Substitutions in a minibinder against a cold shock domain protein

The target is a cold shock domain-containing protein from the Terrabacteria group, possibly a single domain of it.

Target sequence: MTEIYTGTVKWFNTTMGYGFIVRDDGGGDVYVRFNAIIGDEEQRALLAEQRVEFQLTVGENGPEAHEVRGIE

Starting binder sequence: SRERRRLLRELRKLAKEIIKLAKEAYKIAKEKGEEEEFKELVESFGGEKAINKLDDFVEELKELEDVDNNDLRVLIGVHKDFIEDLEEFLASQ

This is the structural model for those sequences.
Amino acid sequence: MTEIYTGTVKWFNTTMGYGFIVRDDGGGDVYVRFNAIIGDEEQRALLAEQRVEFQLTVGENGPEAHEVRGIE
Amino acid sequence: SRERRRLLRELRKLAKEIIKLAKEAYKIAKEKGEEEEFKELVESFGGEKAINKLDDFVEELKELEDVDNNDLRVLIGVHKDFIEDLEEFLASQ
């Protein structure tokens, strides 16, 4: 079973290729890397305040987002 | 914000280590004709462009009030993981 989360991009740095998402459900911030974003490799980036949906896994550095896509 | 300053200091230290190790890895990869392996290694961190901007990025974090201590702790872990990747590359040469 895959749980889908929603949230708002806190910040994303396109040069570094990572950032964080604030979860709608009140959980802690979620790390997101550019290669977790759905889309063309050259356009895999997020904008601050962008609304997104994503899957979540918990790794050794904490929660990380996967299959991230905009939902406007 | 004594904890925030501590975390930023640690992140800056890791950034300097990444820059140093990446320079060493690039030099050896070039000598051994393994430039593609080096490109794949650093691409997971954002490529050479990200490494070249790393000091500037860490300095910018000081001014971003929305970046909290938990975010900084996550970034520290991510940077340590990349250092391990660089060290493994260097050890395999």
């Amino acid at each position: 079973m895959t749980e889908i989360y929603t949230g708002t991009v806190k910040w994303f740095n396109t040069t570094m290729g990572y950032g964080f998402i604030v979860r709608d459900d009140g959980g802690g911030d979620v790390y997101v890397r550019f290669n977790a974003i759905i889309g063309d490799e050259e356009q895999r980036a997020l904008l601050a305040e962008q609304r997104v949906e994503f899957q979540l896994t918990v790794g050794e550095n904490g929660p990380e987002a996967h299959e991230v896509r905009g939902i406007e | 914000s004594r904890e925030r300053r501590r975390l930023l200091r640690e992140l800056r230290k890791l950034a300097k280590e990444i820059i140093k190790l990446a320079k060493e890895a690039y030099k050896i990869a070039k000598e051994k004709g393994e430039e593609e392996e080096f490109k794949e290694l650093v691409e997971s961190f954002g490529g050479e462009k990200a490494i070249n901007k790393l000091d500037d990025f860490v300095e910018e974090l000081k001014e971003l009030e929305d970046v909290d201590n938990n975010d900084l702790r996550v970034l520290i872990g991510v940077h340590k993981d990349f250092i391990e990747d660089l060290e493994e590359f260097l050890a395999s040469q």

All structures here are predicted, and every binding outcome is computed from them rather than measured.

True or false: D71F, in the binder's fourth helix, is predicted to favor binding. False; it strongly disfavors it. Asp71 forms a salt bridge with the target's Lys10 and lies against its Phe20, close to its Asp29. Phenylalanine is probably too bulky and nonpolar for this charged neighborhood, but the variant yields no reliable bound structure in which to check. The starting design remains the parent sequence.

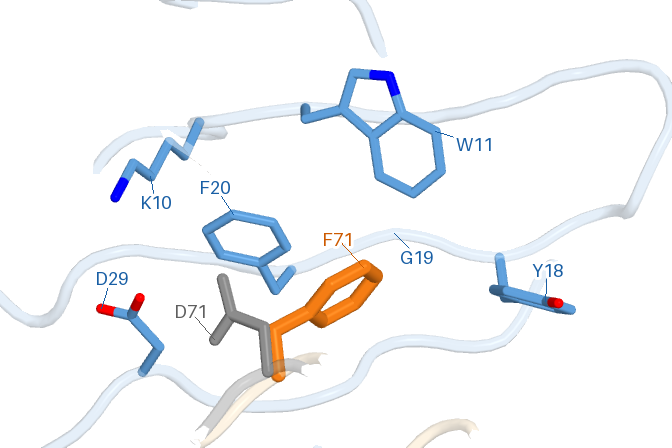
D71F near the target's Lys10, Trp11, Phe20 and Asp29, with the old side chain in gray, the new one in orange and target residues in blue. In every panel, a dashed line is a polar contact in that particular model; some don't hold up in repeat predictions, and the text doesn't count them.

Does E43K, in the second helix, undermine the parent sequence's predicted binding? No, it keeps pace. Glu43 only grazes the target's Phe34, while Lys43 forms a salt bridge with the target's Glu41. The new charge pair brings no evident benefit, perhaps because water competes for it, and Glu43 stays.

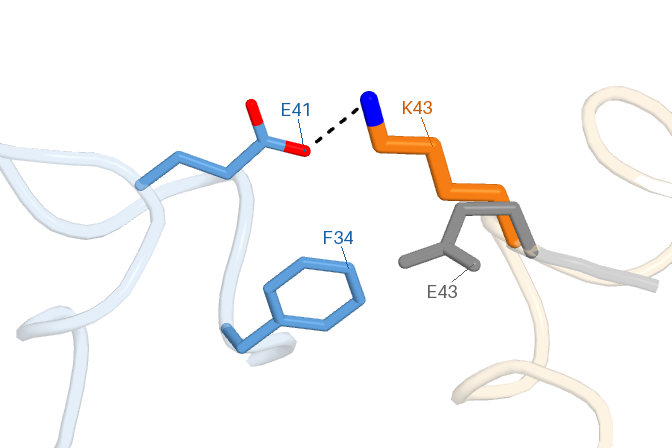
E43K with the target's Phe34 and Glu41.

Which direction does predicted binding move with D66N, in the loop before the fourth helix? Nowhere; it stays about flat. Asp66 has a backbone hydrogen bond with the target's Lys10, and Asn66 keeps it while also bonding to that lysine's backbone. The negative charge seems dispensable here, but removing it gains nothing, so the parent sequence stands.

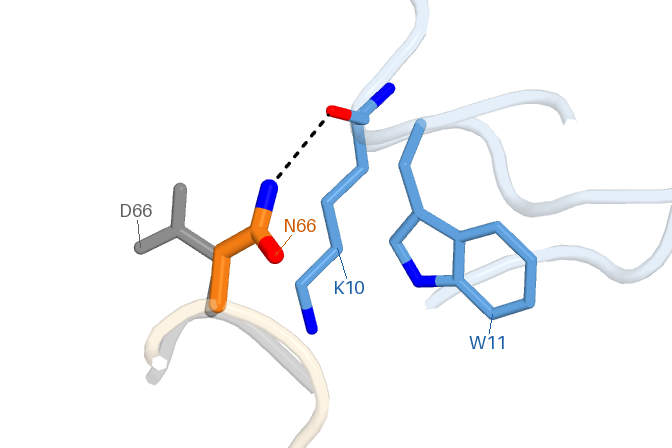
D66N with the target's Lys10 and Trp11.

Does G47S, in the loop between the second and third helices, reduce the binder's predicted affinity? No, it raises it. Gly47 has no consistent contact with the target, whereas Ser47 makes a backbone-to-backbone hydrogen bond with the target's Met16. The binder's Glu43 also gains a backbone hydrogen bond with the target's Asn35, although the binder's Phe57 and Asp66 lose their contacts with the target's Trp11 and Lys10, respectively. Serine is less flexible than glycine and may settle the loop against the target. This variant becomes the parent sequence.

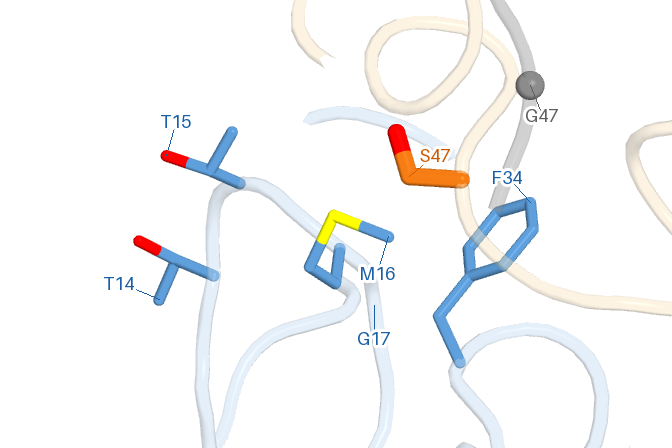
G47S with the target's Thr15, Met16 and Phe34, the old binder laid onto the new pose.

Which better describes the D71N variant in the prediction: a stronger binder than the parent sequence, or a weaker one? A stronger binder. Asp71 pairs with the target's Lys10 at the price of sitting near the target's like-charged Asp29. Asn71 trades the salt bridge for hydrogen bonds to the target's Lys10, Trp11 and Asp29, and still rests against its Phe20. The binder's Phe57 also regains the target's Trp11. A neutral amide can both donate and accept hydrogen bonds, which plausibly suits these mixed charges better than an acid or a large ring. D71N joins G47S in the parent sequence.

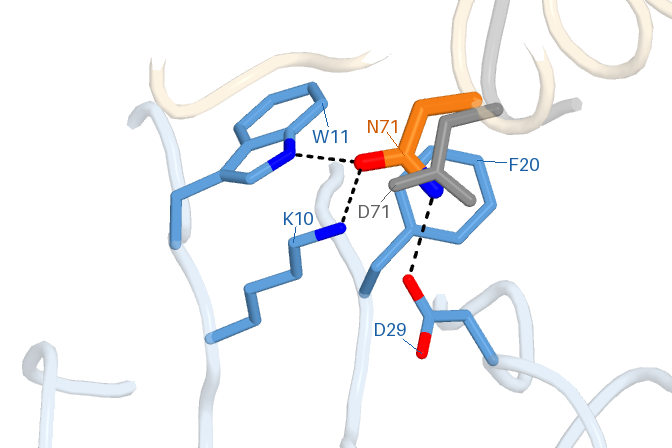
D71N with the target's Lys10, Trp11, Phe20 and Asp29.

True or false: L75A, in the fourth helix, would favor binding. False; predicted binding falls sharply. Leu75 nestles among the target's Trp11, Tyr18 and Phe20, but Ala75 reaches only Tyr18, and the binder's Ser47 loses its backbone bond with the target's Met16. A methyl group likely leaves much of this aromatic patch uncovered. Leu75 is retained.

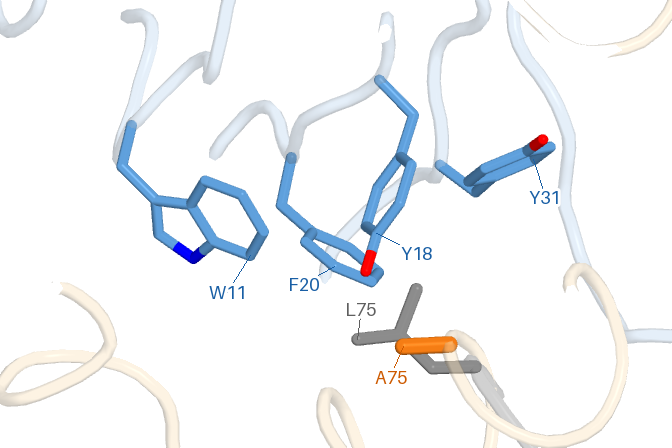
L75A with the target's Trp11, Tyr18, Phe20 and Tyr31.

Does F57L, in the third helix, undermine what the parent sequence does well? Yes, modelled binding weakens. Phe57 spans the target's Trp11, Asn13, Met16 and Tyr18, while Leu57 touches only Met16. The binder's Asn71 also loses its hydrogen bond to the target's Trp11. Leucine is hydrophobic too, but it appears to lack the breadth of the ring, and it is not adopted.

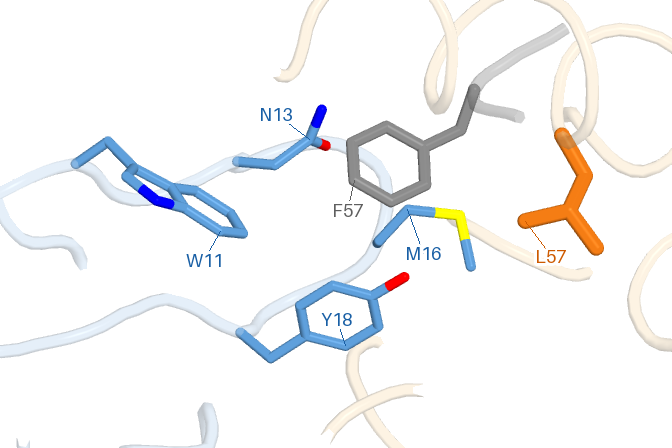
F57L with the target's Trp11, Asn13, Met16 and Tyr18.

Which way does computed binding move with A50V, earlier in the third helix? Downward. Ala50 sits against the target's Met16, whereas Val50 loses that contact and merely brushes the target's Thr15. Farther away, the binder's Asn71 loses its hydrogen bonds to the target's Lys10 and Trp11. The larger side chain may keep the helix from seating closely, so Ala50 stays.

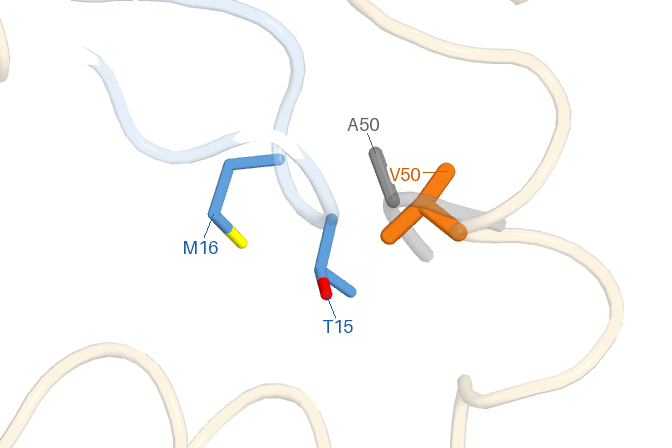
A50V with the target's Thr15 and Met16.

Does F45M, in the second helix, reduce predicted affinity? No, it leaves it about as is. In the parent sequence, Phe45 makes only glancing contact with the target's Tyr18, Tyr31 and Arg33, and Met45 just skims Tyr18. With so little direct contact at stake, a flexible nonpolar chain can apparently stand in for the ring. The parent sequence is unchanged.

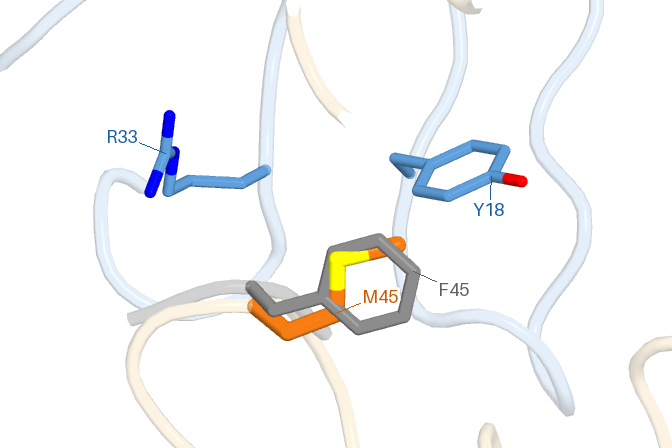
F45M with the target's Tyr18 and Arg33.

Is the A50F variant expected to be a stronger binder than the parent sequence, or a weaker one? A weaker one. Like valine, Phe50 gives up alanine's contact with the target's Met16 for a faint one with its Thr15. The binder's Leu54 and Phe57 also come away from the target's Met16 and Trp11, respectively. Both substitutions suggest little spare room at position 50, and alanine is kept.

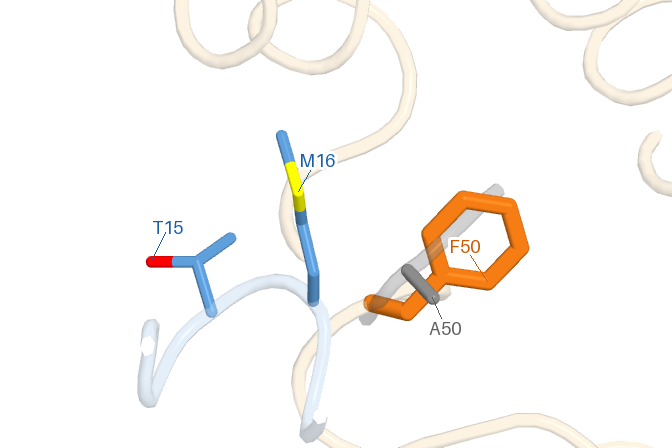
A50F with the target's Thr15 and Met16.

True or false: F45Y would favor binding in the model. False; it would disfavor it. Tyr45 grazes the same target residues as Phe45, plus Met16, while the binder's Ser47 loses the hydrogen bond it makes in the parent sequence to the backbone of the target's Thr15. The light contacts at position 45 do not explain the decline. Since methionine is tolerated, the polar hydroxyl may be the difficulty. Phe45 remains.

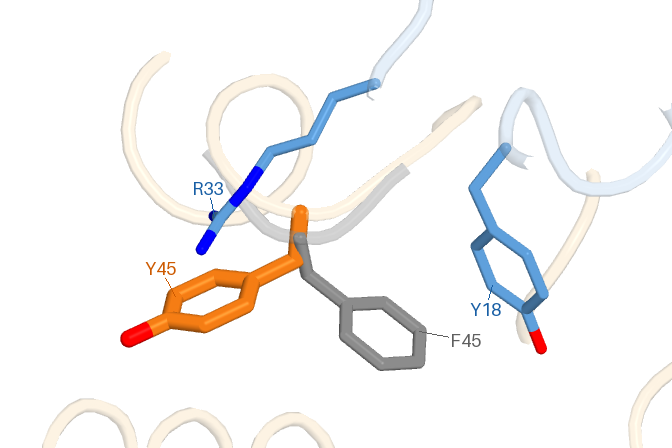
F45Y with the target's Tyr18 and Arg33.

Does S47P undermine the parent sequence's predicted hold on the target? No, it keeps pace. Ser47 hydrogen bonds to the backbone of the target's Thr15 and Met16. Proline, which has no hydroxyl or backbone NH, loses those bonds and instead fits against the target's Met16, Gly17 and Phe34. Its compact, rigid ring may steady the loop about as well as serine does. With no clear gain, Ser47 stays.

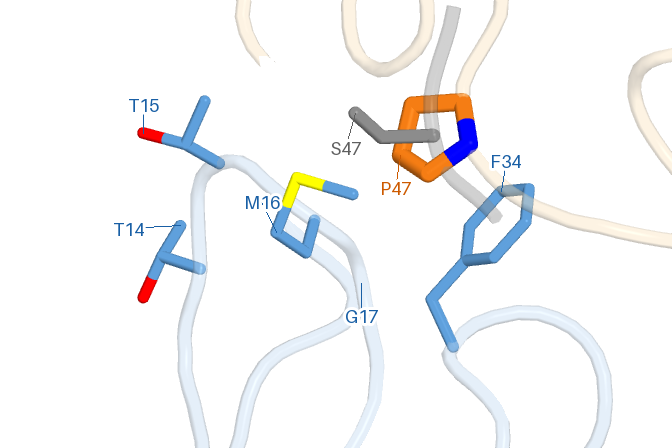
S47P with the target's Thr15, Met16, Gly17 and Phe34.

Which direction does modelled binding take with F57M? Downward. Like leucine, Met57 keeps the target's Met16 but loses the contacts phenylalanine has with its Trp11, Asn13 and Tyr18. The binder's Ala50 also parts from the target's Met16. This strengthens the inference that position 57 needs a broad aromatic face, and Phe57 is kept.

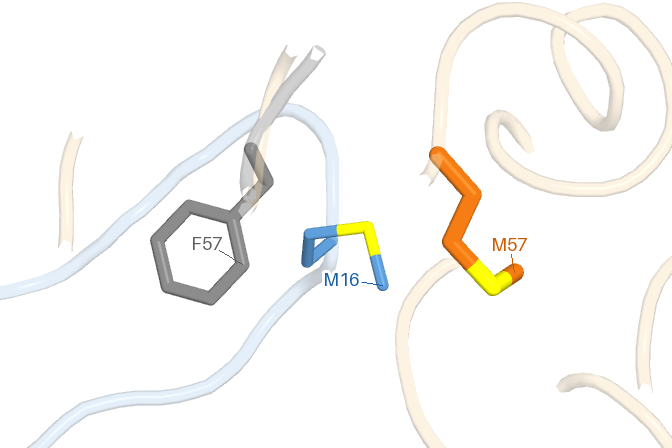
F57M with the target's Met16, the old binder laid onto the new pose.

Does D68A, in the loop before the fourth helix, reduce the binder's computed affinity? Yes, and by a large margin. Asp68 forms a salt bridge with the target's Lys10, though it also lies near the target's Asp29. Ala68 has no lasting contact, and the binder's Asn71 loses its hydrogen bond to the target's Trp11. With position 71 now neutral, Asp68 supplies the remaining salt bridge to Lys10, which probably outweighs the nearby repulsion. It stays in the parent sequence.

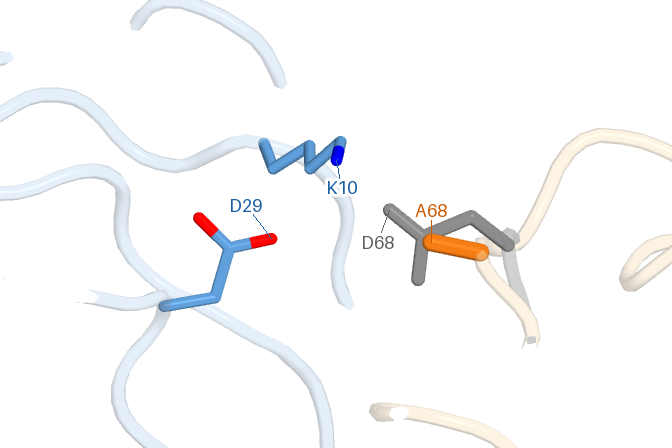
D68A with the target's Lys10 and Asp29.

Which better describes the H79Y variant, altered in the fourth helix: a stronger predicted binder than the parent sequence, or a weaker one? A stronger binder. In the parent sequence His79 hardly meets the target's Tyr18, whereas Tyr79 both lies against it and hydrogen bonds to it. The longer side chain likely closes the gap, offering a ring and a hydroxyl to a partner that has both. H79Y is carried into the parent sequence.

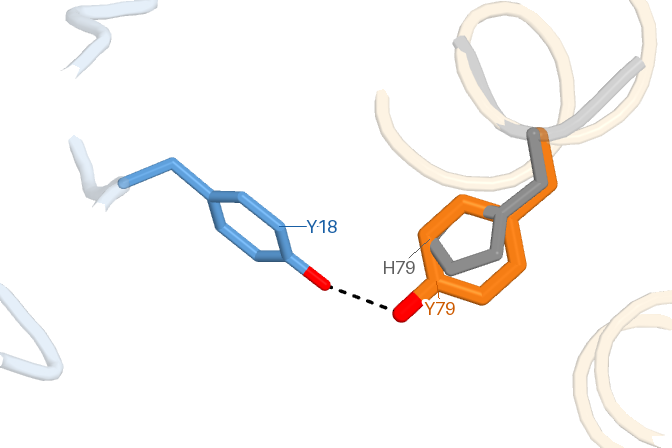
H79Y with the target's Tyr18.

True or false: relative to this parent sequence, S47H is predicted to favor binding. False; it disfavors it. His47 keeps the backbone bond with the target's Met16 and reaches its Phe34, but loses serine's bond to its Thr15. The binder's Lys53, Leu54 and Phe57 also lose contact with the target's Thr15, Met16 and Trp11, respectively. Proline manages without the Thr15 bond, so the likelier cause is histidine's bulk shifting the third helix. Ser47 is retained.

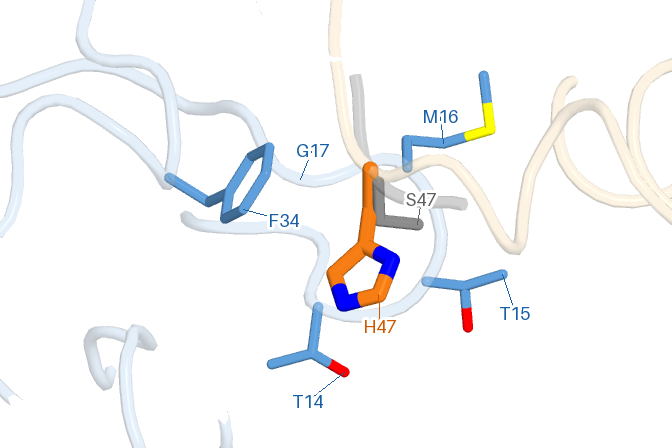
S47H with the target's Thr15, Met16 and Phe34.

The best design overall is G47S+D71N+H79Y, which has a confidently modelled interface and is predicted to bind far better than the starting design.

Final binder sequence: SRERRRLLRELRKLAKEIIKLAKEAYKIAKEKGEEEEFKELVESFGSEKAINKLDDFVEELKELEDVDNNNLRVLIGVYKDFIEDLEEFLASQ

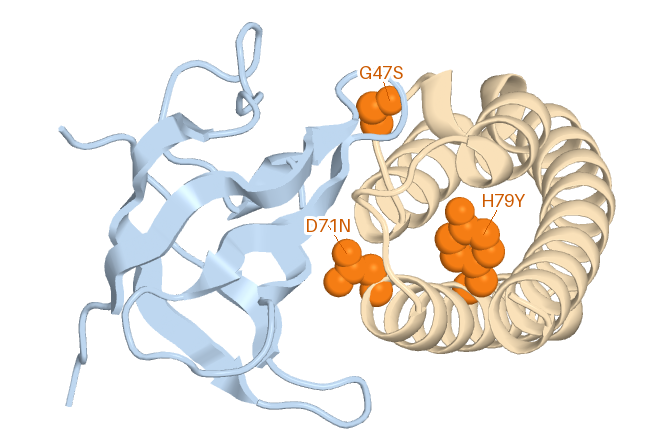
The final complex, with the target in pale blue, the binder in pale orange and the side chains of G47S+D71N+H79Y as orange spheres.

Against this target, the predictions favor a binder that covers the aromatic patch of Trp11, Tyr18 and Phe20. On the binder, that means a broad ring at 57, a substantial hydrophobic side chain such as leucine at 75, and tyrosine at 79. The binder's Val67, Val74 and Val78 extend the cover over the target's Trp11, Phe20 and Tyr31, though their importance is untested. Beside the target's Lys10 and Asp29, the favored arrangement is an acid at binder position 68 and a neutral amide at 71. Near the target's Thr15 and Met16, compact residues do best: serine or proline at binder position 47 and alanine at 50.

Binder positions 43 and 66 tolerate the charge changes tried, and 45 accepts phenylalanine or methionine. The predictions argue against added bulk at 47 or 50, tyrosine at 45 and aliphatic replacements at 57, and most strongly against phenylalanine at 71 or trimming 68 or 75 to alanine.